Shaping a Minibinder Against a Staphylococcal Protein

The target was a pyridoxamine 5'-phosphate oxidase N-terminal domain-containing protein from Staphylococcus, and the sequence used may represent just one domain.

Target sequence: MNLPKEIIELLNGQDLEDKKHLVMMLQSITAEGYPHTAMVSVGEIVAIDSDNIRIALWPDTQTAQRLVETGKGSLVIVYAKKIYYIELDLSVLPSLNNEIYCRLRFEASVKTVKEDNAKYAEIISGISIQLYDAENVVERWKVTVKELLDA

The site combined a helix bearing Q62, Q65, V68 and E69, a strand running from D89 to V92, and neighboring strand residues L104 and E107. Loops supplied P59 to T61, L93 to S95, and C102.

The binder was a 64-residue helical miniprotein with this starting sequence: MTEEEIEELMKRILGPDFEAVAAMVRHQRRRNGESKVTLKLYRKIARRYLRSLLRWLRKRRKKQ

Backbone model:
Amino acid sequence: MNLPKEIIELLNGQDLEDKKHLVMMLQSITAEGYPHTAMVSVGEIVAIDSDNIRIALWPDTQTAQRLVETGKGSLVIVYAKKIYYIELDLSVLPSLNNEIYCRLRFEASVKTVKEDNAKYAEIISGISIQLYDAENVVERWKVTVKELLDA
Amino acid sequence: MTEEEIEELMKRILGPDFEAVAAMVRHQRRRNGESKVTLKLYRKIARRYLRSLLRWLRKRRKKQ
Repeated sequence: MNLPKEIIELLNGQDLEDKKHLVMMLQSITAEGYPHTAMVSVGEIVAIDSDNIRIALWPDTQTAQRLVETGKGSLVIVYAKKIYYIELDLSVLPSLNNEIYCRLRFEASVKTVKEDNAKYAEIISGISIQLYDAENVVERWKVTVKELLDA
Repeated sequence: MTEEEIEELMKRILGPDFEAVAAMVRHQRRRNGESKVTLKLYRKIARRYLRSLLRWLRKRRKKQ
């Protein structure tokens, strides 16, 4: 399945400062069978091509544990007045030597892409955030994106 | 074995993957409500991690 062009551009690892307010949701399945949702930002996800995404997560999170165990996740992205539901099959990439931050890096194959709009309403926005220390976070994101591209 | 001895052993076995696996182990220990890390828990988490890595390696071989 192919990512839409606008999602590839959103997740291209560029213009992180301009995209810092955007939040996407990454979903996994708990051991009990419930959905678990984490918020992720453009500095943690890069589209490698139309079929593949790479994601960096802190290893001491429930999301990371569940994605390692199940190999399945979903992204929910509200962008450009649309909502996208993207199902993923995930595998862990080999650790890099001399990593600045200890992260689990995943390569994710895009299995399905669903775009949706309500027939009776227009989506006007998704979740928007303001970072407390945006300069430090964006600098960390630049490192993370570089590490994701170095598979 | 003490936790220090377990970690030294796991560093030798996992090499560069140790820090990520160790962080996963500490998270799981906390979720389990356990006061200390055991070799059994390390083996369980390391196996999950390595199985996921093997999935990636198999996909990469098929695309060559």

Its second helix reached from target S95 across P59 to Q62, while its third lay along target E69 and the stretch from L90 to P94. All structures and binding effects described here were computed rather than measured, and may be mistaken. Each step swapped binder residues in the running best and was judged against it.

The first step, Q28I+R31K+S52R+R55H, was expected to reduce affinity. Binder I28 gained packing on target Q65, and binder R52 reached more of the site than serine had. However, binder K31 lost the hydrogen bond to target Q62, and binder H55 merely rested on target S91, where arginine had bonded to the backbone of V68 and L90. The lost bonds may have outweighed the new packing.

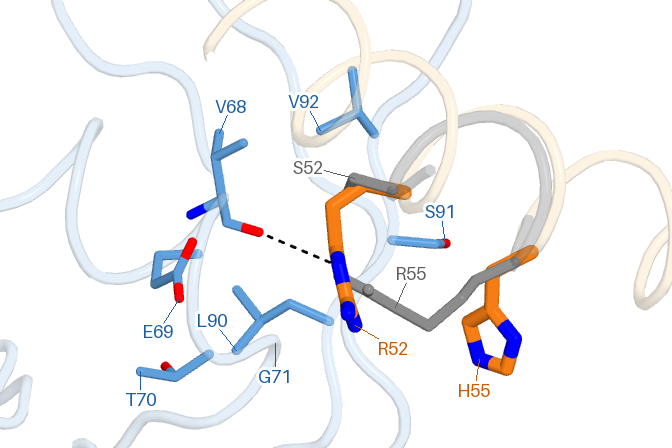
S52R and R55H are shown near target V68, G71 and L90 to V92, with old side chains gray, new ones orange and target residues blue. The close-ups each come from a single predicted structure, whose polar contacts are dashed; the text counts only contacts that most of the models share.

With H27F+E34L, predicted binding was essentially unchanged, and the starting design remained the running best. Binder F27 covered target D60, T61, Q62 and Q65 just as histidine had, suggesting that this patch accepted a ring without polar atoms. Binder position 34, in a loop, made no lasting contact either way.

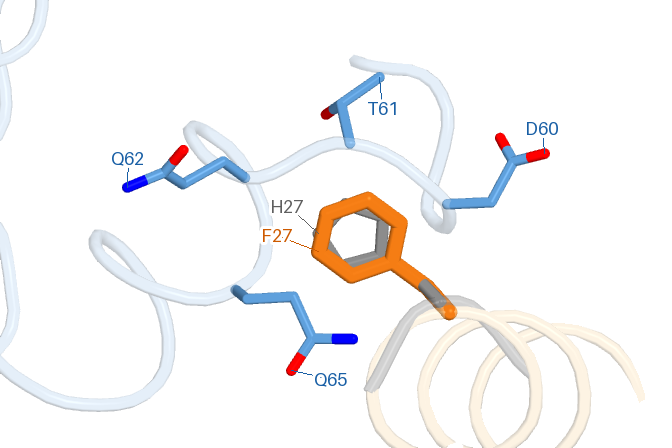
H27F is shown beside target D60, T61, Q62 and Q65.

A20G+Q28R+R55Y+K59I was expected to hurt. Glycine at binder position 20 gave up alanine's packing on target L104, and binder Y55 lost the backbone bonds to target V68 and L90. Binder R28 bonded to target Q65 but brought its positive charge close to target R66, while binder I59 lost a faint contact with the strands. Any of these could have contributed.

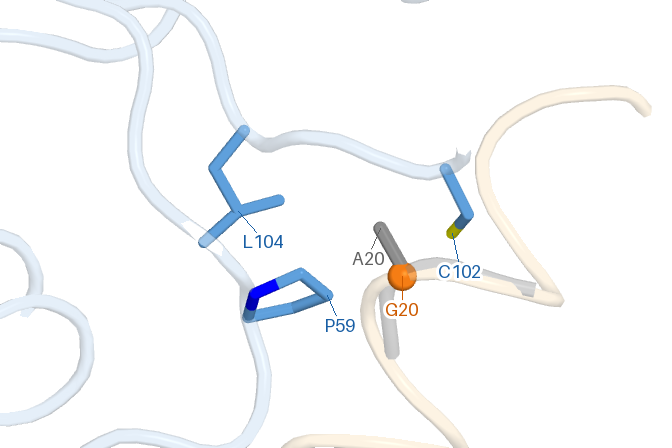
A20G is shown near target P59, C102 and L104.

The fourth step, D17E+H27Y, was expected to enhance affinity and became the running best. Binder E17 kept aspartate's hydrogen bonds to target S95 and, being one carbon longer, also packed against P94 and S95. Binder Y27 covered the same patch as histidine, while binder A20 eased away from target L104. The extra packing at position 17 was a plausible source of the gain, although the two swaps were never separated.

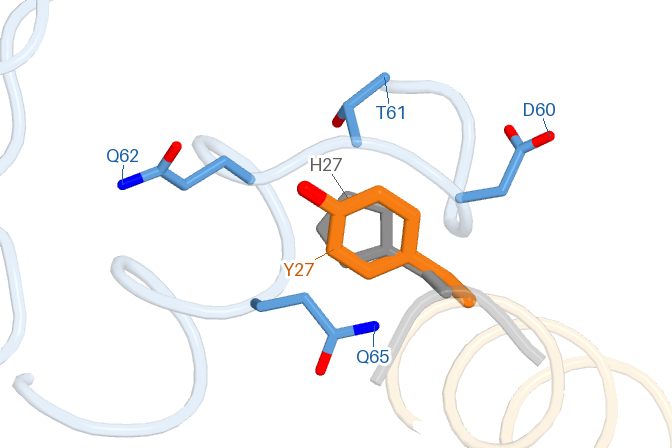
H27Y is shown against target D60, T61, Q62 and Q65.

Predicted binding was far weaker after E17R+A20L+Y49Q+R55Q. The model could not place this variant reliably, so only the old contacts offered clues. Binder E17 had bonded to target S95, binder Y49 had packed on target V92 and L104, and binder R55 had bonded to the backbone of target L90. Changing all three probably removed too much support, and the effect of leucine at binder position 20 could not be read.

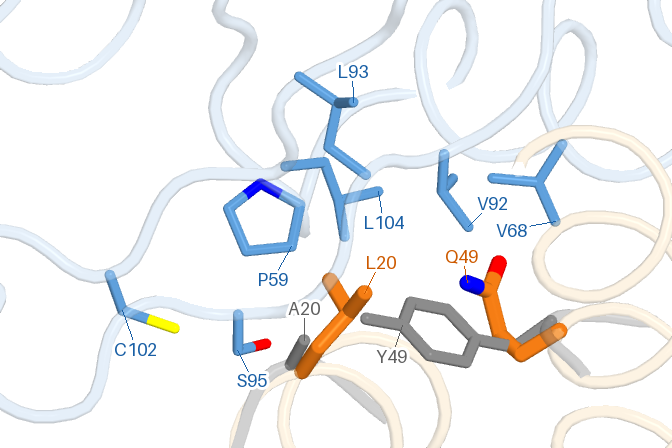
Y49Q and A20L, laid onto the earlier design's pose, are shown near target P59, V92, S95 and L104.

E17Y+E19I+A23S+S52E also made the binder much less likely to bind, by the model, and left no dependable bound structure. Binder S52 had sat against target V92 and bonded to its backbone, a spot where a longer, negatively charged glutamate may have fitted poorly. Yet the swaps also replaced binder E17 at target S95 and binder A23 at target P59, so the cause remained open.

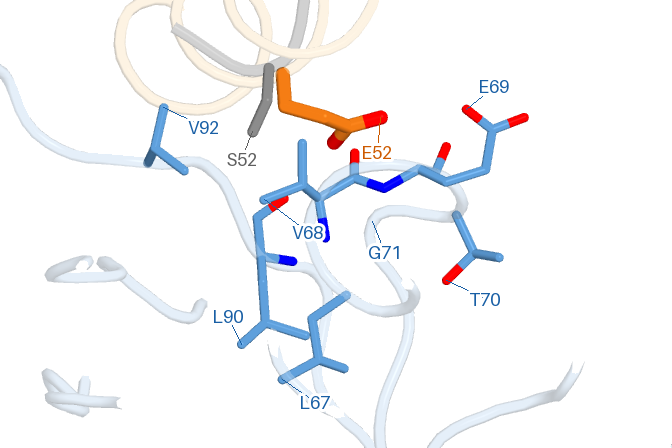
S52E, laid onto the earlier design's pose, is shown near target V68, E69, L90 and V92.

The seventh step, P16S+Y27L+R31I+R48E, was expected to reduce affinity. Binder R48 had formed a salt bridge with target E69, and glutamate put two negative charges together instead. Binder L27 and I31 both lost contact with target Q62, while binder position 16 still only grazed target S95. New packing of binder L53 on target L93 apparently did not compensate.

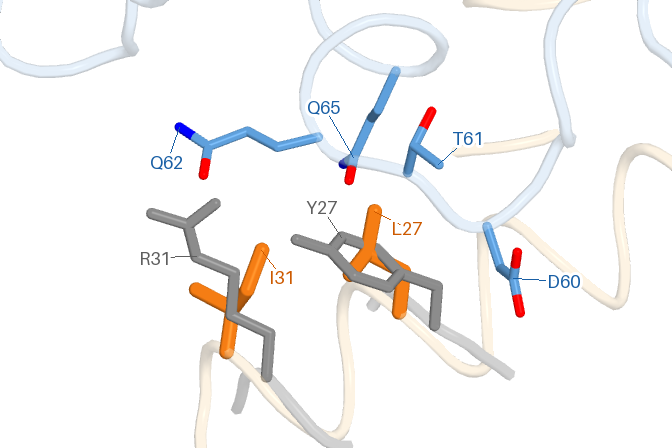
Y27L and R31I are shown with target D60, T61, Q62 and Q65.

Y27R+I45L was expected to hurt greatly. Binder R27 bonded to the backbone of target D60 and still packed on D60 and T61, but it left Q62 and Q65 uncovered. Binder L45 lost only a marginal contact with target Q65. The likelier explanation was therefore that a flexible, charged chain could not replace the broad face of a ring, though the second swap could not be cleared.

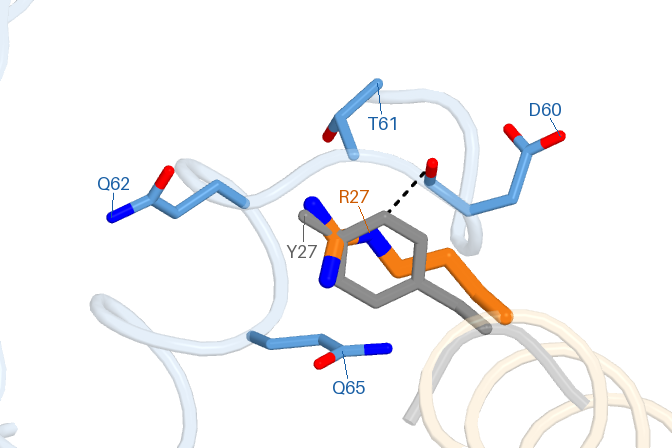
Y27R is shown beside target D60, T61, Q62 and Q65.

Predicted binding was stronger with E19P+A20I+A23K+R55K, which became the running best. Binder I20 packed on target P59, S95 and L104, a largely nonpolar patch that alanine had only brushed. Binder K23 extended from target P59 to C102, while binder position 19 remained peripheral. Binder K55 kept the backbone bond to target L90, packed on S91 and formed a salt bridge with D89. The unchanged binder K59 also paired with target D89, although binder L53 lost its packing on target V92. Better filling and charge pairing probably both helped, but no swap could be credited alone.

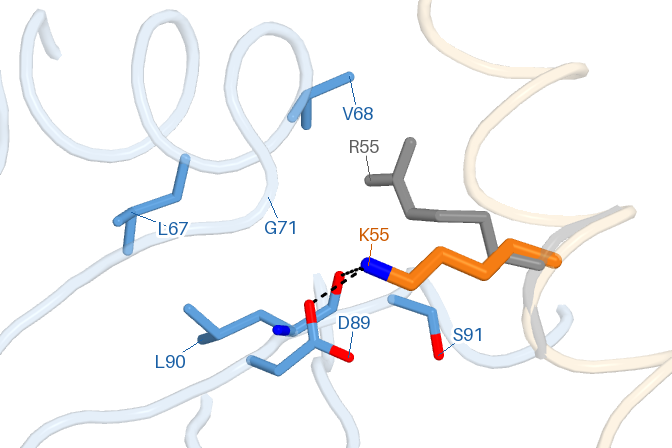
R55K is shown near target V68, D89, L90 and S91.

When Y27R+I45L was applied to this new running best, predicted binding again fell sharply. Binder Y27 had by now added a hydrogen bond to the backbone of target Q62. Arginine gave that up and contacted only target D60, and binder L45 again lost touch with the target. The gains elsewhere evidently did not offset this pair of swaps.

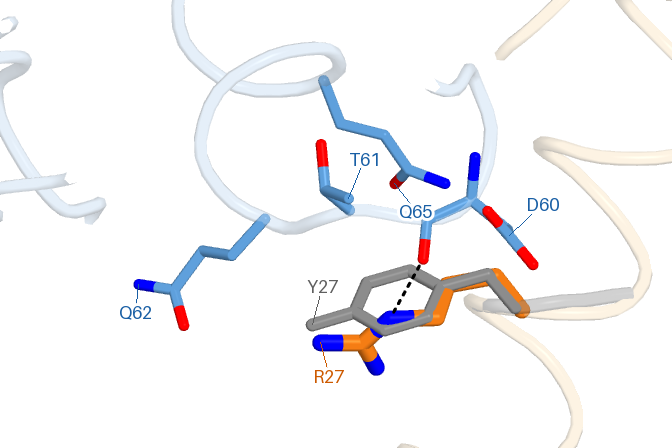
Y27R is shown among target D60, T61, Q62 and Q65.

K11R+R29Q was expected to make no real difference and was not kept. Neither binder position, one in the first helix and one in the second, had a steady contact with the target before or after.

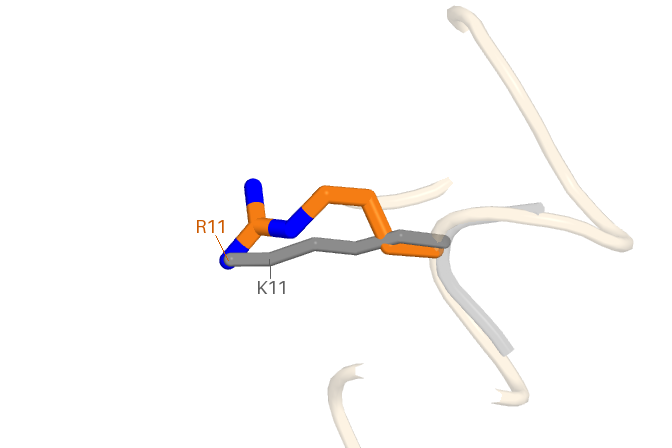
K11R is shown with no target residue near enough to be drawn.

The twelfth step, I6L+E17N+K23I+Y27R, was expected to reduce affinity severely, and its bound arrangement was uncertain. Binder position 6 had made no steady contact, but the other swaps replaced residues that had packed on target P94, S95, P59, C102 and D60 to Q62. The result agreed with the earlier losses involving Y27R without isolating that swap.

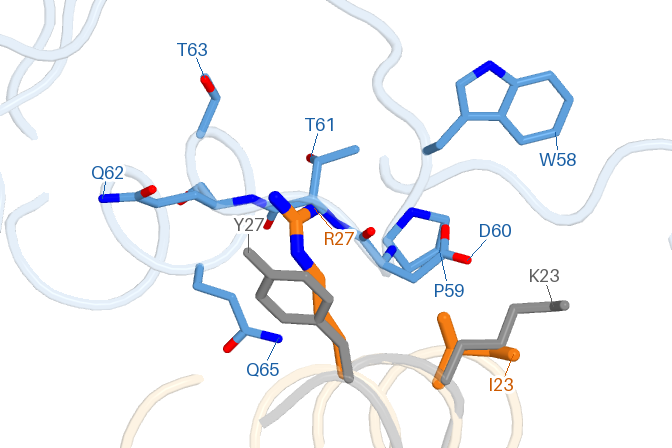
Y27R and K23I, laid onto the earlier design's pose, are shown near target P59 to Q62 and Q65.

After E17L+R48N+Y49S+K55P, the binder was far less likely to bind, by the model, and no trustworthy pose emerged. The swaps removed the charges that had paired with target E69 and D89, the ring that had covered target V92 and L104, and the side chain that had bonded to target S95. Proline, which lacks a backbone amide hydrogen, may also have disrupted the binder's third helix.

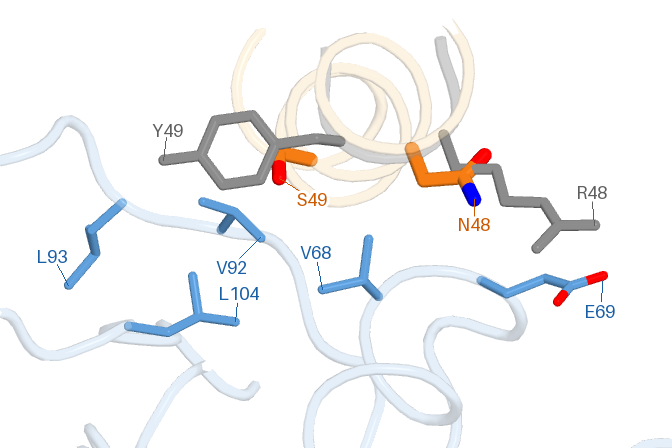
Y49S and R48N, laid onto the earlier design's pose, are shown near target V68, E69, V92 and L104.

E17I+I20M+M24Y+S52G was likewise expected to do great harm, with no reliable placement on the target. Binder M24 had nestled among target P59, Q65 and V68, where a rigid tyrosine might have been too bulky. Glycine removed the side chain that had met target V92, and the swaps at binder positions 17 and 20 altered the packing around target S95. These effects could not be disentangled.

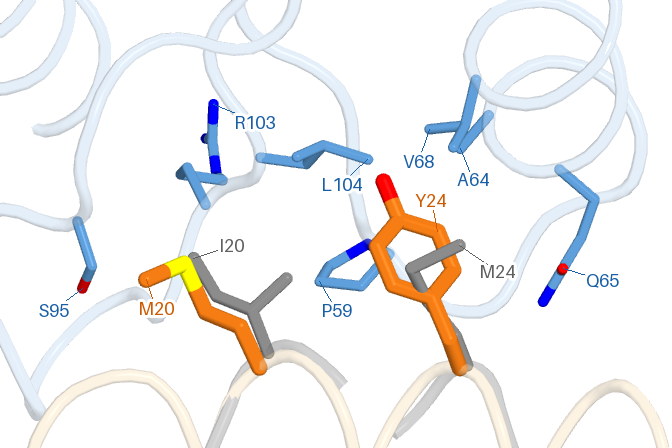
M24Y and I20M, laid onto the earlier design's pose, are shown near target P59, Q65, V68 and L104.

R31E+K63I left predicted binding about where it was, and the running best stood. Binder E31 lost arginine's hydrogen bond and packing with target Q62, and binder I63 lost a slight touch on target N52. Both contacts thus seemed dispensable here, which cautioned against blaming position 31 for the losses in the first and seventh steps.

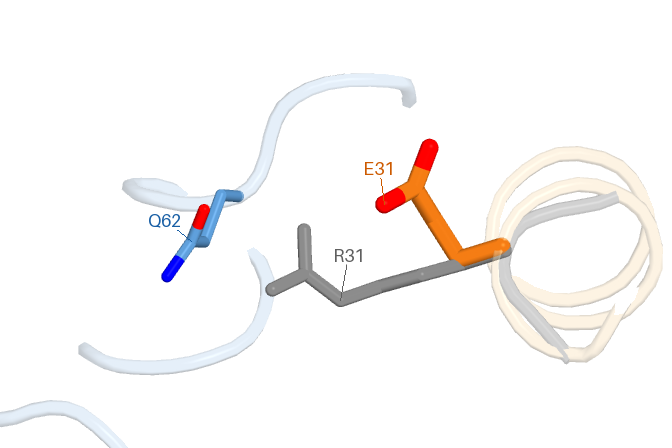
R31E is shown beside target Q62.

K23R+Y27F+R31Y+K63D was expected neither to help nor to hurt, and was not carried forward. Binder R23 stayed on target P59, formed a salt bridge with D60 and bonded to the backbone of C102. Binder F27 kept the ring's packing but lost the bond to target Q62, as did binder Y31, while binder D63 made no steady contact. Gains and losses may have cancelled, or these polar contacts may have mattered little.

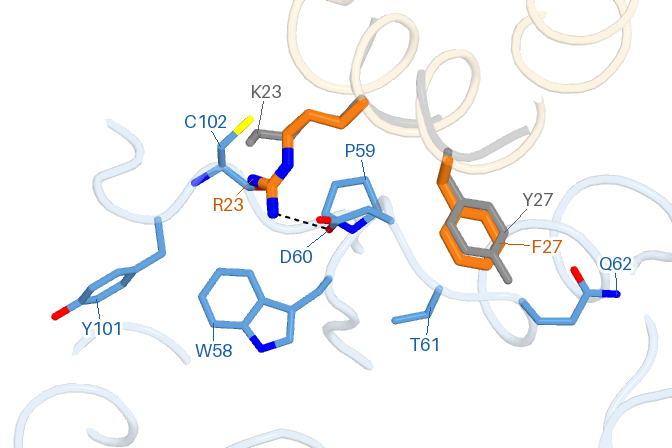
Y27F and K23R are shown near target P59 to Q62 and C102.

The best design overall came from the ninth step and carried D17E+E19P+A20I+A23K+H27Y+R55K. Its predicted binding was far stronger than that of the start, and its interface was modelled with confidence.

Final sequence: MTEEEIEELMKRILGPEFPIVAKMVRYQRRRNGESKVTLKLYRKIARRYLRSLLKWLRKRRKKQ

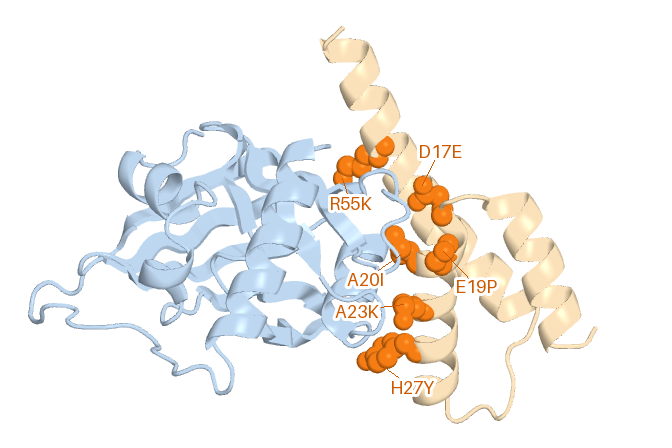
The whole final complex is shown with the target pale blue, the binder pale orange and the side chains that differ from the start as orange spheres.

For this target, the predictions favored a second helix with glutamate at binder position 17 to pack and bond at target S95, isoleucine at 20 to fill the space by target P59 and L104, and methionine at 24 against target V68. A long basic side chain suited binder position 23, and an aromatic ring at 27 covered target D60 to Q62 and Q65. On the third helix, they favored positive charges at binder position 48 for target E69 and at 55 and 59 for target D89. Binder Y49 and S52 held target V92, while binder L53 and W56, never varied, covered target P94. Binder positions 11, 29, 31, 34 and 63 appeared tolerant. The predictions argued against arginine at binder position 27, negative charge facing target E69, and replacing several anchoring residues at once, though each of these lessons rested on swaps made in combination.